A nanobody against a Xanthobacter TlpA family disulfide reductase

The starting design was a nanobody (VHH) set against a TlpA family protein disulfide reductase from Xanthobacter. All structures, and all verdicts on whether binding rose, fell or held, were computed rather than measured.

Target sequence: MRKRLPGQERPRAAPLGLALALLLATSPLTAAEEEQAPPGRLAIVEGRPTSPALSLDALDGGRVTLAPDDAPTIVHFFATWCVPCRTELPALAGFARRSGVRVLLVDVAEPADRVRRFFAEGTAGPAPGPVLMDQNRAAARAWGASLLPASFVVMSGRILLAREGEVDWADPETLAVITAAAVASARTQPRDFQGEQTR

Starting nanobody: EVQLVESGGGLVQPGGSLRLSCTTSTSISSFIIVGWYRQAPGKQRELVASILSDGSRDYADSMKGRFTISRDNARNTVFLEMNNLTTEDTAVYYCNAIRSVGPLAGEEYWGQGTQVTVSS

Residues are numbered sequentially along each chain, not by an antibody scheme. The binder lay across a target helix, roughly E173 to R187, and a neighboring target loop, R41 to R48. Binder I32 and I33 in CDR1 rested on target A180. In CDR2, L52 bridged target I44 and V177, S53 hydrogen-bonded to target E173, and D54 sat against target R41 and E173. CDR3 followed the helix, with P103 on target L175, I98 on target V183 and E108 paired with target R187.

D54S raised predicted affinity sharply. The aspartate had formed a salt bridge with target R41, but also lay close to the negative charge of target E173. Serine only grazed R41, while binder S56 gained a hydrogen bond to the backbone of target I44, and binder I32 traded target T179 for V177. Relief of charge repulsion may have outweighed the lost salt bridge. This mutant became the baseline.

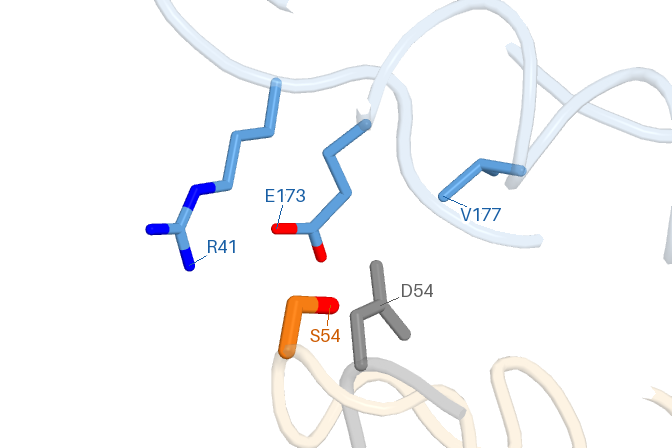
D54S with target R41, E173 and V177, showing the old side chain in gray, the new one in orange and target residues in blue. The close-ups each come from a single predicted structure, whose polar contacts are dashed; the discussion ignores those that don't recur across predictions.

D58N/G102N/E108V was a much poorer predicted binder and was dropped. In the baseline, D58 had touched target I44 and hydrogen-bonded to the backbone of target G47, G102 had skimmed target T179, and E108 had made a salt bridge with target R187. The mutant could not be placed reliably, so losing these polar anchors was only a possible cause.

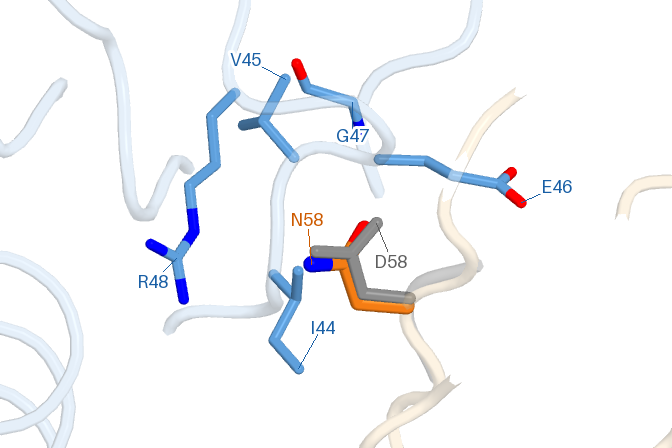
D58N, laid onto the earlier design's pose, beside target I44 through R48.

With S56P/P103G/A105L, predicted affinity fell steeply, and the baseline stayed. Binder S56 had bonded to the backbone of target I44, P103 had rested on target L175, and A105 had brushed target T179. Again no dependable pose emerged. Proline cannot donate a hydrogen bond and glycine loosens a loop, but the three replacements could not be judged separately.

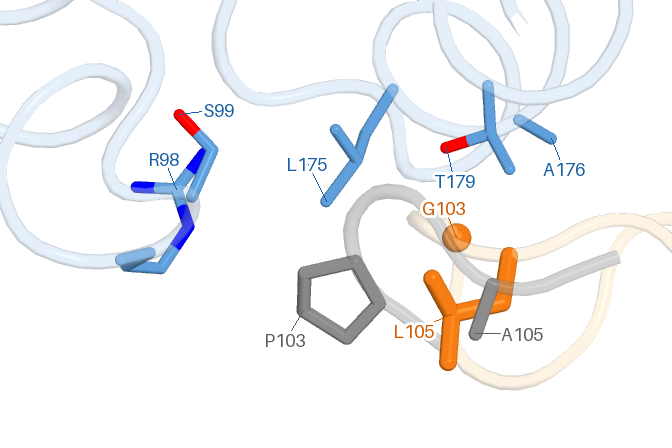
A105L and P103G, laid onto the earlier design's pose, near target S99, L175 and T179.

P103R alone caused a large fall in predicted affinity and was not kept. Arginine gave up the proline's contact with target L175 and lay along target R98, hydrogen-bonding to its backbone. That bond apparently did not compensate for losing a compact, rigid ring on a hydrophobic spot.

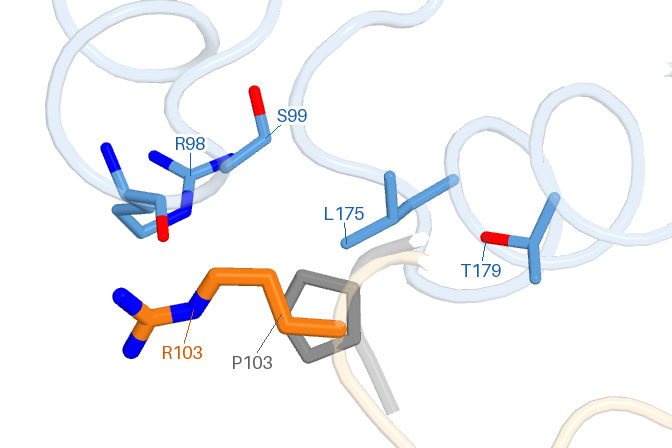
P103R with target R98, S99, L175 and T179.

I33L gave a better predicted binder and joined the baseline. Isoleucine had contacted target A180 and A181. Leucine kept only A180, while binder L52 gained contact with target V177. Since the two side chains match in size, the benefit probably came from a shape that let the neighbors settle against the helix.

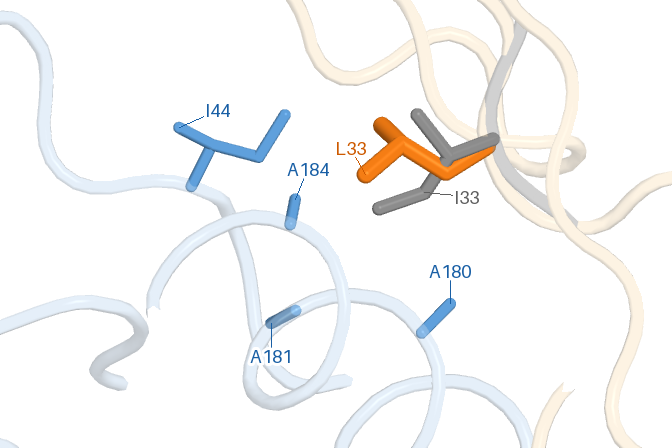
I33L with target I44, A180, A181 and A184.

Predicted affinity dropped sharply with I32M, which was set aside. Isoleucine had covered target A176, V177 and A180, whereas methionine met T179 and A180. The binder shifted, separating its L33 from target A180 and its L52 from target I44, and breaking the hydrogen bond from its S53 to target E173. A longer, unbranched chain seemed to fit this patch badly enough to unseat its neighbors.

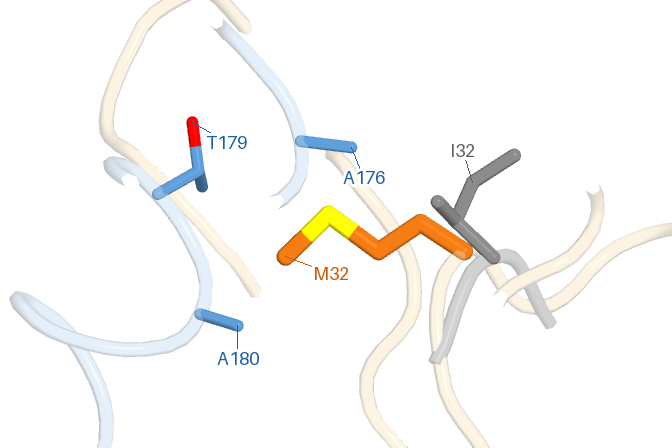
I32M, with the old binder laid onto the new pose, near target A176, T179 and A180.

Y109F left predicted affinity about the same. Neither ring made steady contact with the target, so removing the hydroxyl presumably changed little at the interface. The baseline kept tyrosine.

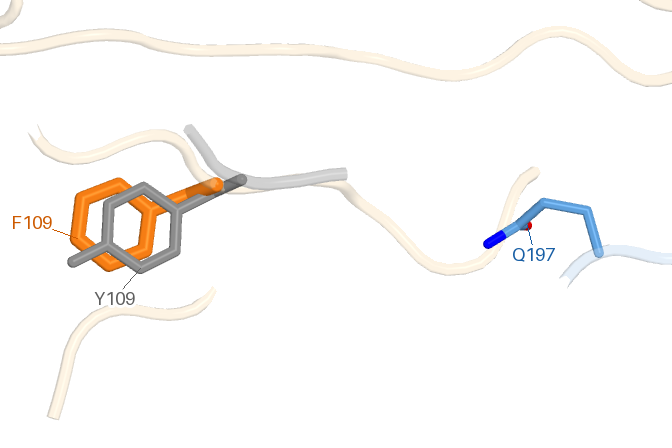
Y109F with target Q197.

The S50N mutant was a comparable predicted binder and was not adopted. The pose moved, but asparagine, like serine, only skirted target I44, and the larger polar group found no new partner.

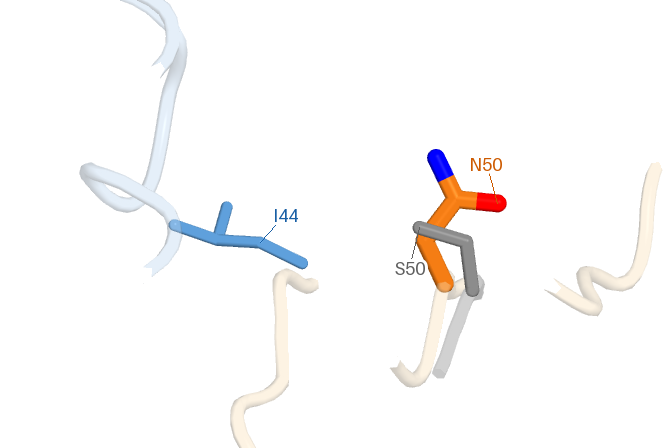
S50N with target I44.

G102Y lowered predicted affinity, so glycine stayed. Both residues made only glancing contact with target T179, and the contacts did not explain the loss. The CDR3 loop may have relied on glycine's backbone freedom.

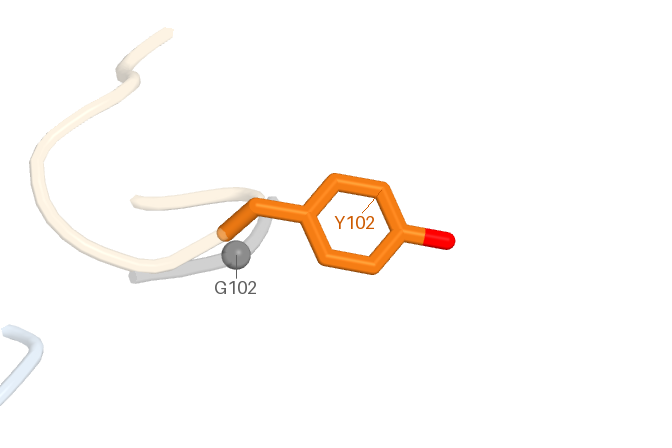
G102Y, with no target residue close enough to be drawn.

With S54Y/R57K/S100V, predicted affinity rose. Where serine had hardly reached the target, binder Y54 pressed against target P38, R41, E173 and V177 and hydrogen-bonded to the backbone of target L42. Binder V100 kept the serine's contacts with target A176 and T179 and added A180, while binder K57 remained peripheral. Contacts from binder S56 to target A43 and from binder P103 to target S99 were lost. An uncharged ring between loop and helix, plus more nonpolar surface on the helix, plausibly explained the gain, though no replacement was tested alone. All three entered the baseline.

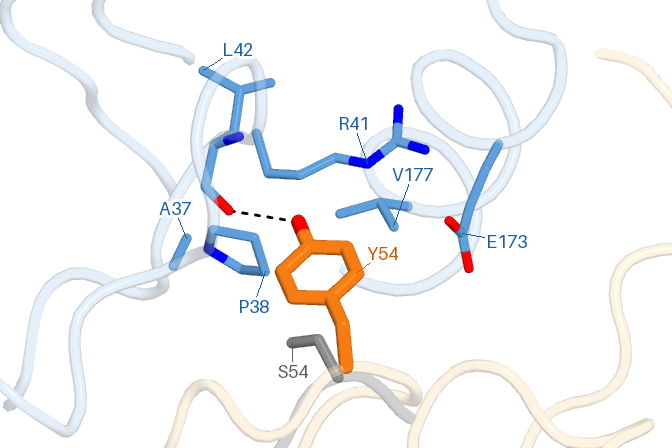
S54Y among target P38, R41, L42, E173 and V177.

Y54W made a poorer predicted binder, and tyrosine was retained. Tryptophan preserved the contacts with target P38, R41 and V177 and the bond to L42, but no longer lay against target E173, which also lost its hydrogen bond with binder S53. The bulkier ring may have disturbed that corner, despite new contacts elsewhere with target A43 and V183.

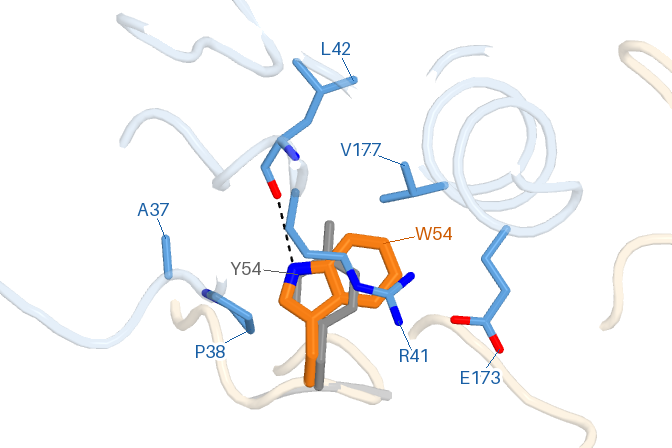
Y54W among target P38, R41, L42, E173 and V177.

Predicted affinity fell for I32G/G55K/S56N, leaving the baseline unchanged. Glycine surrendered the isoleucine's hold on target A176 and V177 and scarcely reached A180. Binder K55 found no steady partner, while N56 kept the bond to the backbone of target I44 and added contact with target A37 and A43. The pose shifted, and binder D58 lost its bond to target G47. The missing hydrophobic side chain was a likely contributor, though it was not isolated.

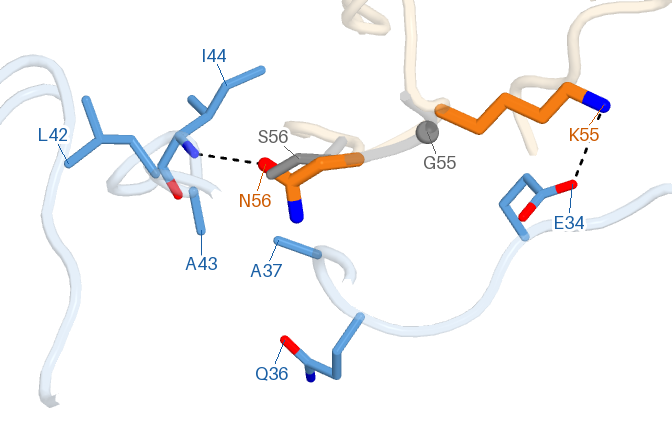
S56N and G55K, with the old binder laid onto the new pose, near target A37, A43 and I44.

L33E/S53T/E108Q was a poorer predicted binder and was discarded. Glutamate only brushed the target's alanine patch around A180, where leucine had sat. Binder T53 preserved the bond to target E173. Binder Q108 touched target V183 but exchanged the salt bridge with target R187 for a hydrogen bond. Binder L52 and V100 also lost contacts with the helix. Either a charge beside a nonpolar surface or the missing ion pair could have been responsible.

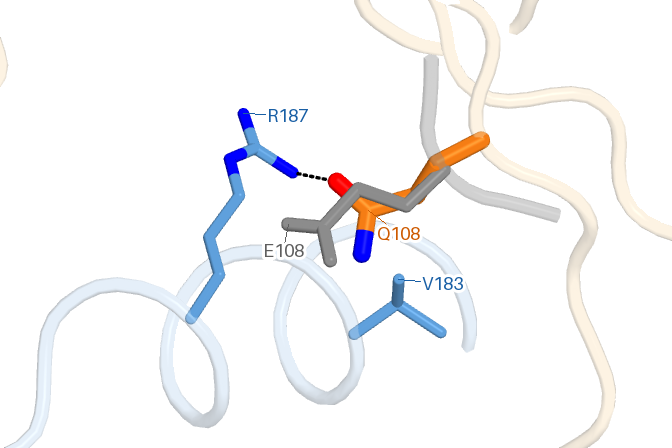
E108Q with target V183 and R187.

Predicted affinity held roughly steady with Y59P, and the baseline kept tyrosine. This CDR2 residue had only grazed target E46 and G47, and proline still brushed E46. The position seemed to contribute little to the interface either way.

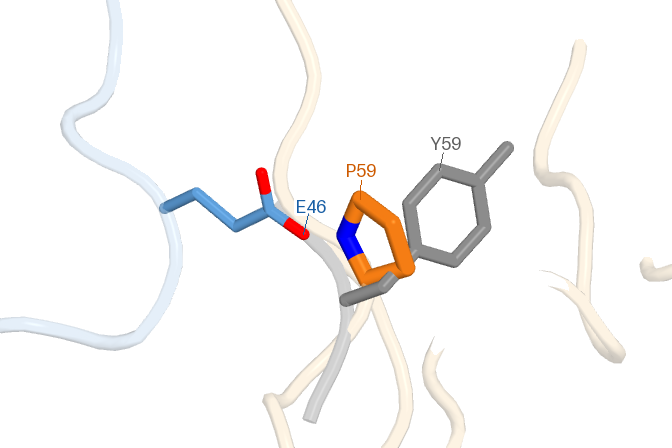
Y59P with target E46.

Y54D/K57R/V100S sent predicted affinity far down and was not carried forward. Of the tyrosine's contacts, aspartate kept only target V177. Binder S100 merely grazed target T179, and binder R57 stayed marginal. The pose shifted, and binder S56 and D58 lost their hydrogen bonds to the target loop's backbone. Together with D54S, this suggested that aspartate suited position 54 poorly, although the other replacements may have contributed.

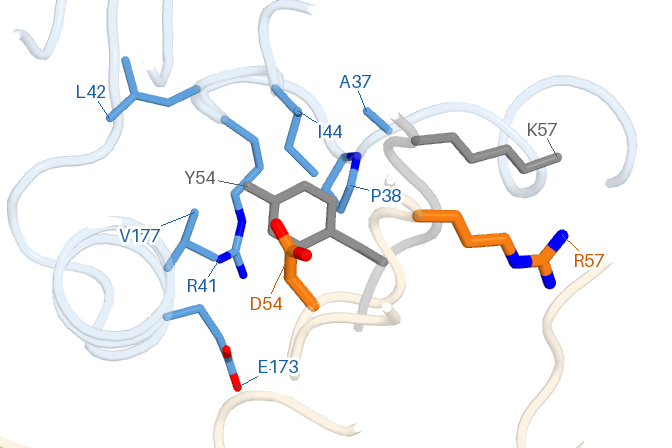
Y54D and K57R with target P38, R41, L42, I44, E173 and V177.

The best design overall carried I33L/D54Y/R57K/S100V relative to the start. It was a far better predicted binder than the starting nanobody, and its interface was modelled with confidence.

Final nanobody: EVQLVESGGGLVQPGGSLRLSCTTSTSISSFILVGWYRQAPGKQRELVASILSYGSKDYADSMKGRFTISRDNARNTVFLEMNNLTTEDTAVYYCNAIRVVGPLAGEEYWGQGTQVTVSS

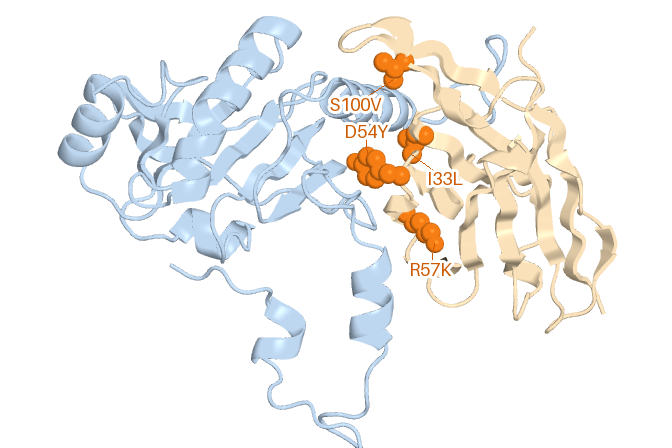
The whole final complex, with the target in pale blue, the binder in pale orange and the side chains that differ from the start as orange spheres.

Against this target, the predictions favored a closely fitted nonpolar surface on the helix. Branched aliphatic side chains at binder I32, L33, L52, I98 and V100 covered the target face from A176 to A184, while binder P103 rested on target L175 and binder L104 reached target P72 and V101. Binder position 54, between target R41 and E173, did best uncharged, with tyrosine preferred to tryptophan. Polar anchors surrounded this core, though none was tested alone: hydrogen-bond donors at binder 53 and 56 for target E173 and the I44 backbone, and acidic side chains at binder 58 and 108 for target R48 and R187. The replacements to avoid were aspartate at binder 54, methionine at 32, tyrosine at 102 and arginine at 103. Combined mutants also argued, less firmly, against removing the side chain at 32, placing an acid at 33 or neutralizing 58 and 108.